The target was a thioesterase domain-containing protein from Bacteroidota, possibly one domain of a longer chain, and the binder was a helical miniprotein of 72 residues.

Target sequence: MKTDLHAEALRQLFLHAPISKSYSGIDLHYQDAVARVTWPIDSAFLHGGNALHGSAIMRLLDDAAYFTAALYSPEFFIVTVRLDVRFHLPATSGLLHAIGEWKGNDRLGFNAGAALYDEQNRKVASAKGVFSMTQQRWEQFAQYQCALRR

Starting binder sequence: NGDEEEDDRLWEELRAEVRRLQPGATENQVNAFASYVFFLIKRMGMSREEAFAKQREVFADEDWLELPARPV

The two are predicted to dock like this:
């Protein structure tokens, strides 16, 4: 399998996902065989206490872990089975970055985590995730397949 | 139950076979390759021979699954 082609196709799948349209300025890059997601906090995602909503934090962690695990599934689309999240510090503004961590395969799935940092490199939250292959192939998804044309 | 024990035996057999066929594979590669082969056999209905042939084709890049330093 062509690792660089798979990674770029996965990046395009992330960027063109409908949910990414609501996360203005969100981006994903692969480095050191893990996914790194960046997003400038949008005040539309603050909850009534004026900090970033936990659901947005969870989305960033899920995608950093998911796309790290996805790099290690060259053919089959994977889905999140479990995500255990810990919230450490509030975040209100500025650029967030989530860094994935590959933990390995077992019989039942792909194990990957992520940690989310603010601009001062303080850990805002962390997650441990389990992901599983499905019978769907990455190449059936238009944005993935278009990226493979190159 | 018996299906779970059979699956555990198959899993260990597949890991052992990966190590035999690809003696340079790291433990992380062994688990990744065996996980892929396990899925092909149990979920896609392939024979072991077909599944391993496909695994070698799909994972042809030797450094594909290099992991960062193990977290502590």
């Amino acid at each position: 399998m062509k690792t660089d082609l798979h990674a770029e196709a996965l990046r395009q799948l992330f960027l063109h996902a409908p949910i990414s349209k609501s996360y203005s300025g969100i981006d994903l890059h692969y480095q050191d065989a893990v996914a790194r997601v960046t997003w400038p906090i949008d005040s539309a995602f603050l909850h009534g206490g004026n900090a970033l909503h936990g659901s947005a934090i969870m989305r960033l962690l899920d995608d950093a872990a998911y796309f790290t695990a996805a790099l290690y599934s060259p053919e089959f689309f994977i889905v999140t089975v479990r995500l255990d999240v810990r919230f450490h510090l509030p975040a209100t503004s500025g650029l967030l970055h989530a860094i994935g961590e590959w933990k390995g395969n077992d019989r039942l799935g792909f194990n990957a985590g992520a940690a989310l940092y603010d601009e001062q490199n303080r850990k805002v939250a962390s997650a441990k995730g389990v992901f599983s292959m499905t019978q769907q192939r990455w190449e059936q998804f238009a944005q993935y397949q278009c990226a493979l044309r190159r | 139950n018996g299906d779970e024990e059979e699956d555990d035996r198959l899993w260990e057999e597949l890991r052992a076979e990966v190590r035999r066929l690809q003696p340079g594979a790291t433990e992380n590669q062994v688990n990744a390759f065996a996980s892929y082969v396990f899925f092909l056999i149990k979920r896609m209905g392939m024979s072991r021979e077909e599944a391993f042939a496909k695994q070698r084709e799909v994972f042809a890049d030797e450094d594909w699954l290099e992991l960062p330093a193990r977290p502590v």

The site on the target included a loop bearing Asn105 and Arg107, a patch formed by Pro74, Glu75, Phe76 and Met133 to Gln135, and helical residues such as Thr3, Leu71 and Tyr72. The binder's first helix faced target Arg107, its second ran from target Asn105 to Phe76, its third met target Pro74 and Glu75, and its fourth lay by target Thr3 and Tyr72.

All structures and binding effects described here were computed, not measured in a laboratory. Each round made substitutions in the binder, beginning from the best design so far.

## Round 1

Ser35Leu + Leu40Glu + Val58Tyr was predicted to be detrimental to binding relative to the starting design. Leu35 reached more of the target than serine had, including Phe110 and Met133. Glu40, however, traded a nonpolar contact with target Phe76 for a place near the like-charged target Glu75, which also lost its hydrogen bond from binder Tyr36. Tyr58 lacked valine's backbone hydrogen bond to target Met1. Charge repulsion may have contributed, and the starting design was retained.

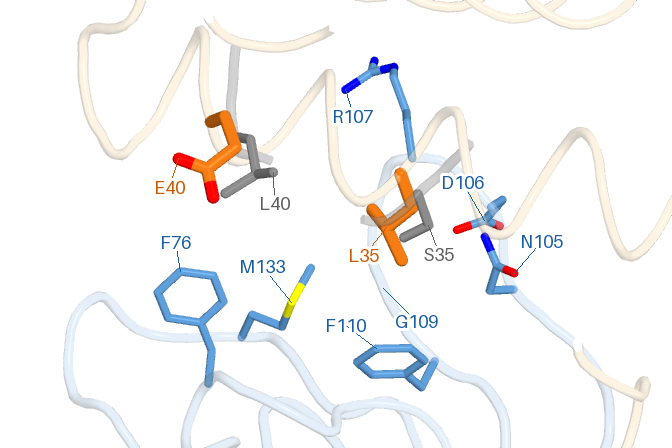
Ser35Leu and Leu40Glu near target Phe76, Asn105 and Met133, with old side chains gray, new ones orange and target residues blue. Dashes in these pictures mark polar contacts in a single prediction; the text follows the consensus of the predictions, so the two can differ.

## Round 2

Phe39His + Lys54Arg + Phe59Tyr amounted to a predicted upgrade in binding. His39 stayed against target Phe76, Met133 and Thr134, giving up Gln135 but adding a hydrogen bond to the Thr134 backbone, which a phenyl ring cannot make. Arg54 preserved the salt bridge to target Glu75, and Tyr59 the contact with target Pro74. Their separate contributions were unresolved, and all three were carried forward.

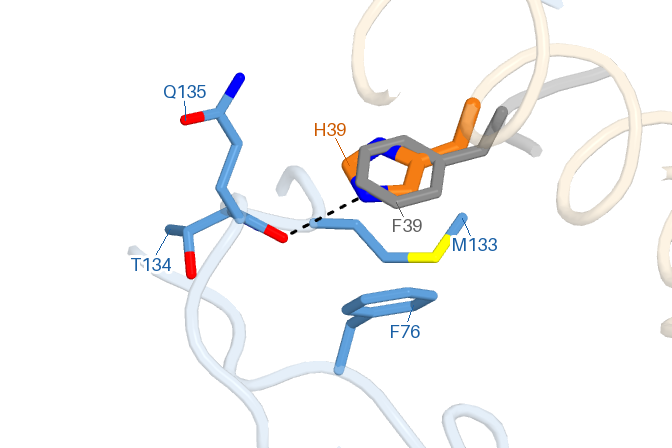
Phe39His beside target Phe76, Met133, Thr134 and Gln135.

## Round 3

For Phe33Lys + Ser35Asn + Pro68Leu, predicted affinity improved. Asn35 remained against target Asn105 and added a hydrogen bond to the backbone of target Asp106, plausibly because its amide reached farther than serine's hydroxyl. Position 33 had no lasting contact before or after. Leu68 grazed target Tyr72, whereas proline had rested on target Ala33. Nearby, binder Leu67 gained target Leu71 and binder Arg70 bonded to the backbone of target Asp32. This became the best design so far.

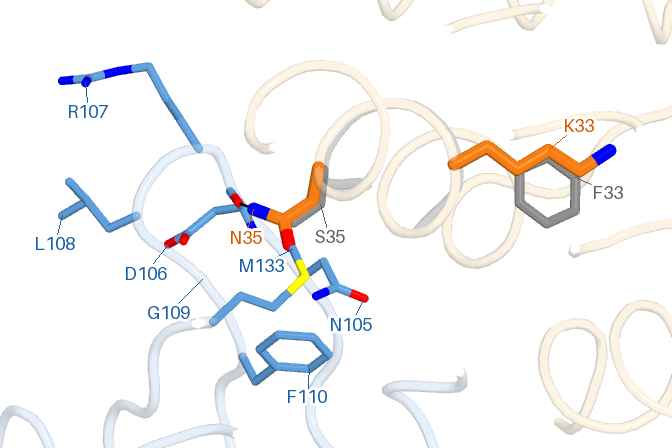
Ser35Asn and Phe33Lys with the target stretch from Asn105 to Phe110.

## Round 4

In the model, His39Phe + Asp63Glu + Leu68Pro probably lowered affinity. Phe39 regained target Gln135 but lost the hydrogen bond to target Thr134. Glu63 left target Met1 and Thr3, which the shorter aspartate had touched. Pro68 only skimmed the surface, and the new contacts of binder Leu67 and Arg70 disappeared. Any of these losses could have mattered, and the set was discarded.

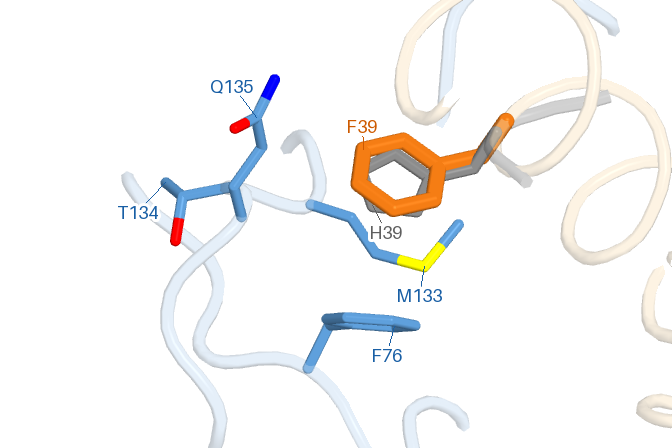
His39Phe against target Phe76 and Met133 to Gln135.

## Round 5

After Asp7Ile + Arg54Phe + Asp63Val, the binder was expected to hold the target far more loosely. Ile7 still touched target Arg107 but could not form aspartate's salt bridge. Phe54 lost the bridge to target Glu75 and found no stable partner, while Val63 kept target Thr3 but not Met1. Stripping away complementary charges probably explained much of the drop. None was kept.

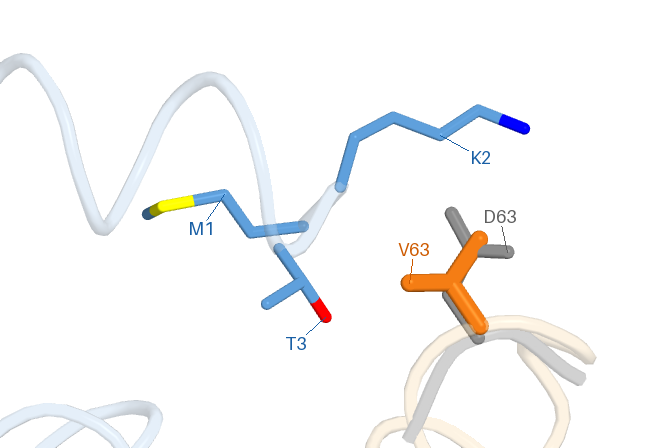
Asp63Val beside target Met1, Lys2 and Thr3.

## Round 6

Against the best design so far, Asp7Glu + Leu68Thr was predicted to give a poorer binder. Glu7 preserved both the packing and the salt bridge with target Arg107, and Thr68 lost only a glancing contact with target Tyr72. These small differences did not readily explain the outcome, and the pair was dropped.

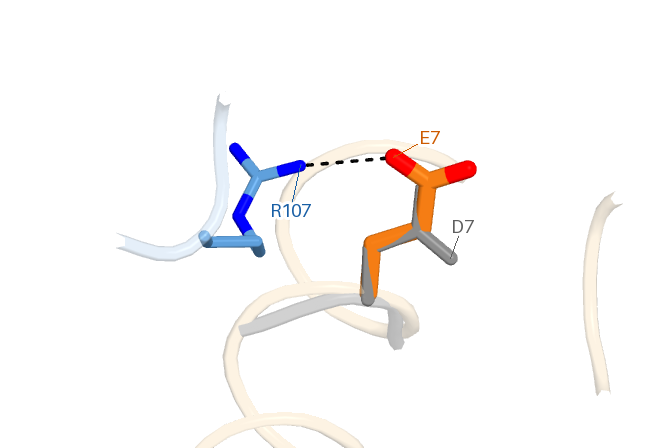
Asp7Glu next to target Arg107.

## Round 7

Asp8Asn + Leu40Ile was likely neutral for binding, according to the prediction. Asn8 replaced a salt bridge to target Arg107 with a hydrogen bond, and Ile40 lay against target Phe76 as leucine had. Each apparently preserved enough of the original chemistry, polar in one case and nonpolar in the other. The best design so far stood.

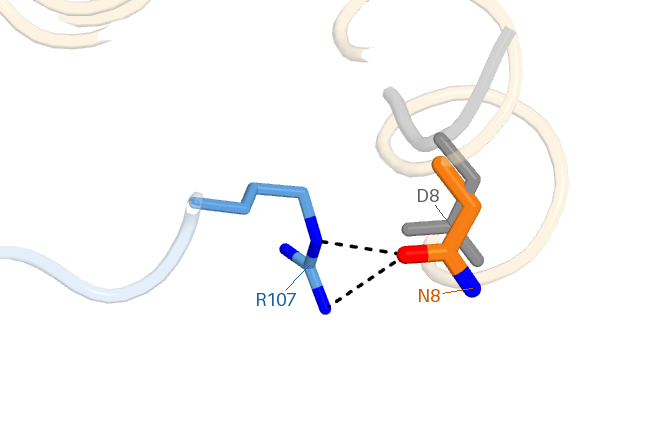
Asp8Asn next to target Arg107.

## Round 8

Arg43Glu + Leu65Gln came out as a computed upgrade in binding. Position 43 bonded to target Gln135 through its backbone both before and after, and position 65 had no steady partner in either form. Elsewhere, binder Asn35 gained a hydrogen bond to target Asn105, and binder Asp63 engaged target Lys2 and the Thr3 backbone. The benefit may have been indirect, since the substituted residues' own contacts did not account for it. Both were carried forward.

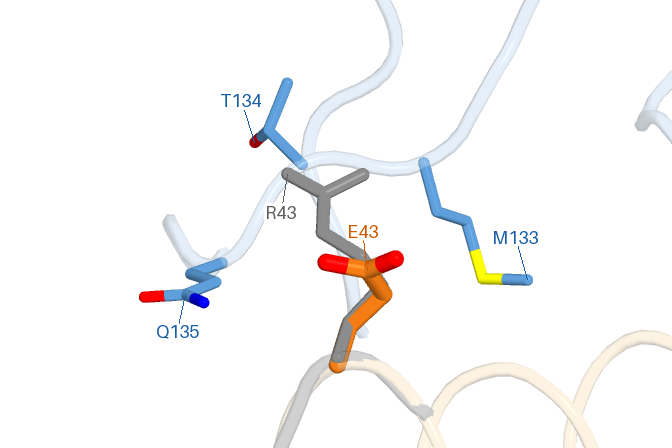
Arg43Glu near target Met133, Thr134 and Gln135.

## Round 9

With Leu40Asn + Tyr59Ser + Leu67Gly, predicted affinity was severely compromised. Asn40 scarcely reached target Phe76, Ser59 lost target Pro74, and Gly67 kept only a trace of leucine's contact with target Leu71 and Tyr72. Small or polar replacements left these nonpolar surfaces less covered, a likely cause of the large loss. The set was rejected.

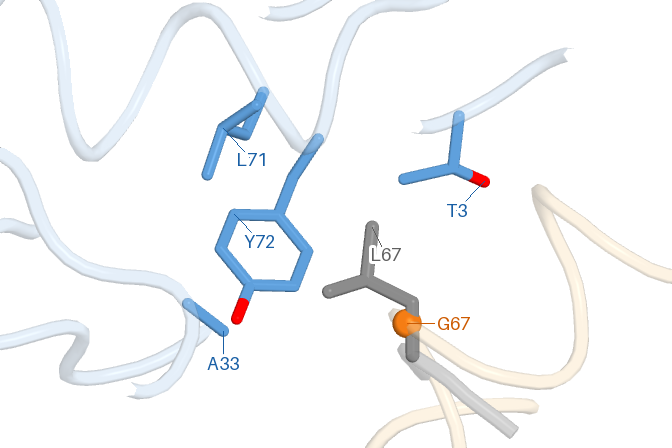
Leu67Gly near target Thr3, Ala33, Leu71 and Tyr72.

## Round 10

Glu4Met + Tyr36Phe + Phe38Val probably reduced affinity, by the model's account. Met4 lost a salt bridge to target Arg107, and Val38 no longer reached that arginine as phenylalanine had. Binder Asp7 let go of it too. Phe36 stayed against target Phe76 but lacked the hydroxyl that had bonded to target Glu75. New hydrogen bonds to the backbone of target Asn105 evidently did not compensate, and nothing was kept.

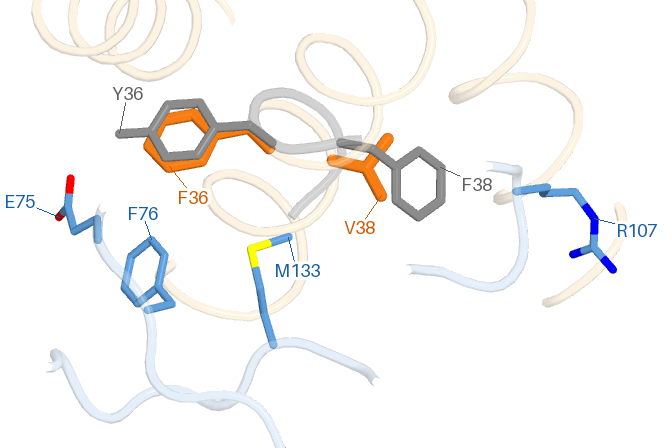
Tyr36Phe and Phe38Val with target Glu75, Phe76 and Arg107.

## Round 11

Following Asp8Tyr + Leu67Tyr + Leu68Val, the modelled hold on the target was looser. Tyr8 lay against target Arg107 in place of a salt bridge, and binder Asp7 lost its bridge as well. Tyr67 added target Thr3 to leucine's contacts, while Val68 drew away from target Tyr72. Weaker charge pairing may have outweighed the extra packing, and the set was dropped.

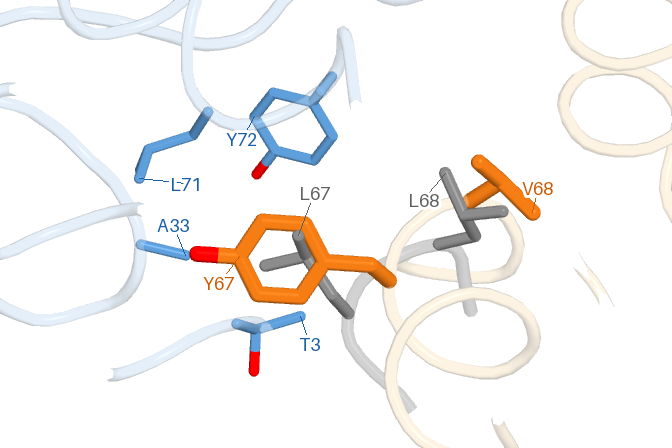
Leu67Tyr and Leu68Val near target Thr3, Ala33, Leu71 and Tyr72.

## Round 12

Ala32Gly + Arg54Lys was predicted to leave a weaker binder than the best design so far. Gly32 brushed target Asn105 as alanine had. Lys54 kept the salt bridge to target Glu75 and, unlike arginine, avoided the like-charged target Arg137. These contacts offered no clear explanation, although glycine can destabilize a helix, and binder Asp63 lost some contact with target Lys2 and Thr3. Neither substitution was retained.

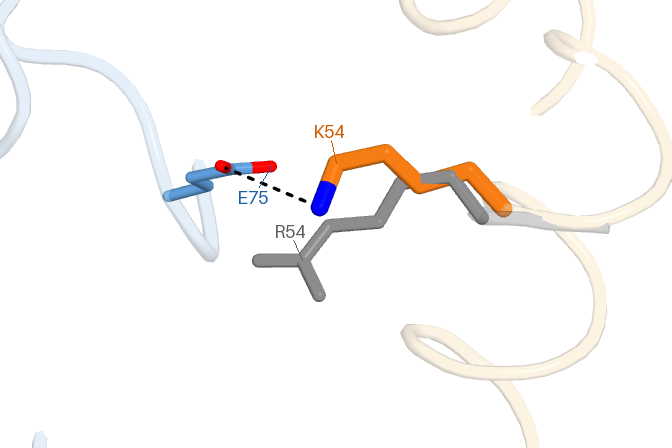
Arg54Lys facing target Glu75.

## Round 13

Asp7Glu + His39Tyr + Asp63Thr was expected to be roughly neutral for binding. Glu7 maintained the bridge to target Arg107. Tyr39 kept histidine's contacts and added a hydrogen bond to the backbone of target Gln135. Thr63 still bonded to the backbone of target Thr3 but lost that residue's side-chain bond and target Lys2. Tolerance of Glu7 here suggested that Leu68Thr had been the costlier substitution in round 6. The best design so far was unchanged.

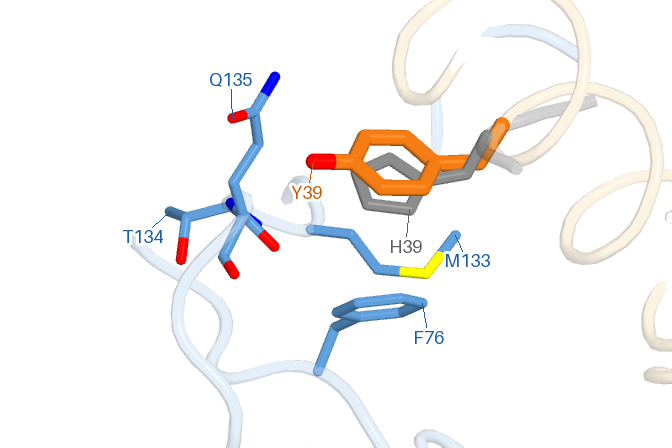
His39Tyr beside target Phe76 and Met133 to Gln135.

## Round 14

Glu4Ile + Phe38Leu + Leu40His represented a predicted downgrade in binding. Ile4 lost the salt bridge to target Arg107, although Leu38 still touched that residue. His40 remained against target Phe76 but was more polar than leucine, and binder Asn35 lost its bond to target Asn105. As in round 10, removing the acid at position 4 accompanied a decline without being tested alone. The set was discarded.

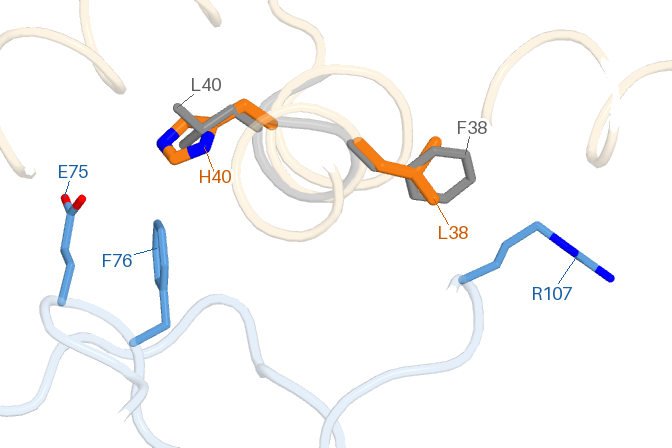
Leu40His and Phe38Leu with target Glu75, Phe76 and Arg107.

## Round 15

For Asn31Ile + Trp64Phe + Leu67Phe, computed affinity was compromised. Trp64 had hydrogen-bonded to the backbone of target Met1 and spanned target Thr3, His6, Tyr72 and Pro74. Phe64, smaller and without a ring NH, retained only Pro74. Phe67 added target Thr3 and Ala33, and Ile31 stayed against target Asn105, though binder Asn35 lost that partner. Losing the indole was a plausible cause, and none was kept.

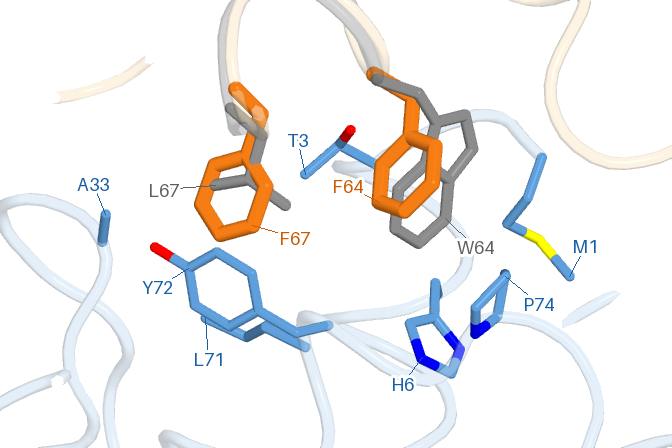
Trp64Phe and Leu67Phe among target Met1, Thr3, His6, Leu71, Tyr72 and Pro74.

## Round 16

The model indicated that His39Phe + Glu43Asn probably did not alter affinity. Phe39 again exchanged the hydrogen bond to target Thr134 for contact with target Gln135, and Asn43 kept the backbone bond to Gln135. Histidine's hydrogen bond therefore seemed dispensable, hinting that the other substitutions had mattered more in rounds 2 and 4. The pair was not adopted.

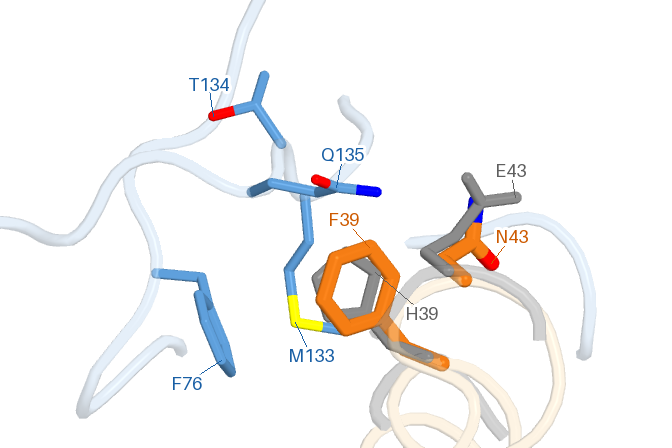
His39Phe and Glu43Asn near target Phe76 and Met133 to Gln135.

## Round 17

After Trp11Tyr + Asn35Trp, the binder was predicted to grip the target less tightly. Tyr11 kept target Arg107 but lost target Asp106. Trp35 spread over target Arg107, Gly109, Phe110 and Met133, forfeiting asparagine's hydrogen bonds to target Asn105 and Asp106. As with Leu35 in round 1, broader nonpolar contact came with no overall gain. Both were dropped.

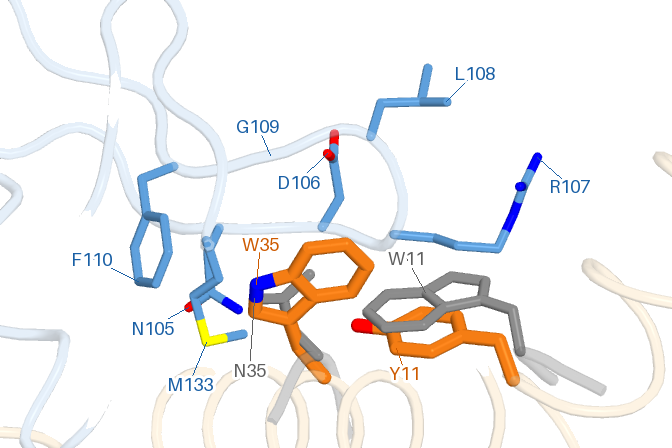
Asn35Trp and Trp11Tyr by the target stretch from Asn105 to Phe110.

## The final design

The best design overall came from round 8 and carried Phe33Lys + Ser35Asn + Phe39His + Arg43Glu + Lys54Arg + Phe59Tyr + Leu65Gln + Pro68Leu. It was predicted to bind far better than the starting design, with a confidently modelled interface.

Final binder sequence: NGDEEEDDRLWEELRAEVRRLQPGATENQVNAKANYVFHLIKEMGMSREEAFARQREVYADEDWQELLARPV

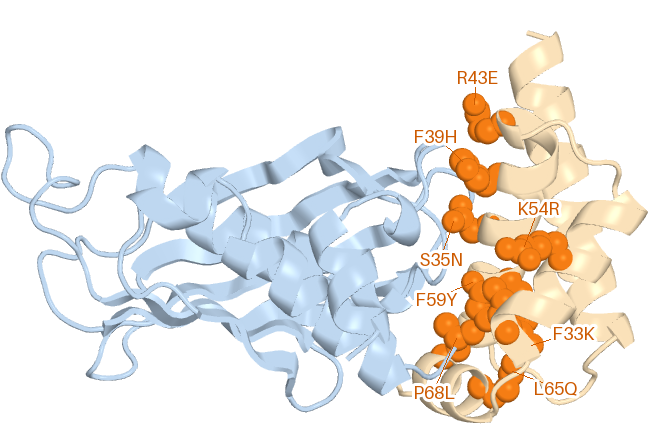
The final complex, with the target pale blue, the binder pale orange and side chains that differ from the start as orange spheres.

## What the target wanted from a binder

Because substitutions always came in groups, these preferences were inferences. Around target Arg107, the predictions favored acids at binder positions 4, 7 and 8, with Trp11 and Phe38 alongside; Glu7 and Asn8 could be tolerated. Beside target Asn105 and Asp106, they favored a compact hydrogen-bonding asparagine at position 35. At target Glu75, they favored binder Arg54 and the hydroxyl of binder Tyr36.

Near target Phe76, the predictions favored leucine or isoleucine at position 40 and a ring at position 39, whether histidine, phenylalanine or tyrosine. Binder Tyr59, Trp64 and Leu67 covered target Pro74, Tyr72 and Leu71, while a short polar residue at position 63 suited target Thr3. Leu68 was favored despite little direct contact, and position 43 accepted glutamate or asparagine.

The predictions disfavored designs that replaced salt-bridging residues with nonpolar ones, put bulk at position 35, made position 40 polar or acidic, or shrank the side chains at positions 59, 64 and 67.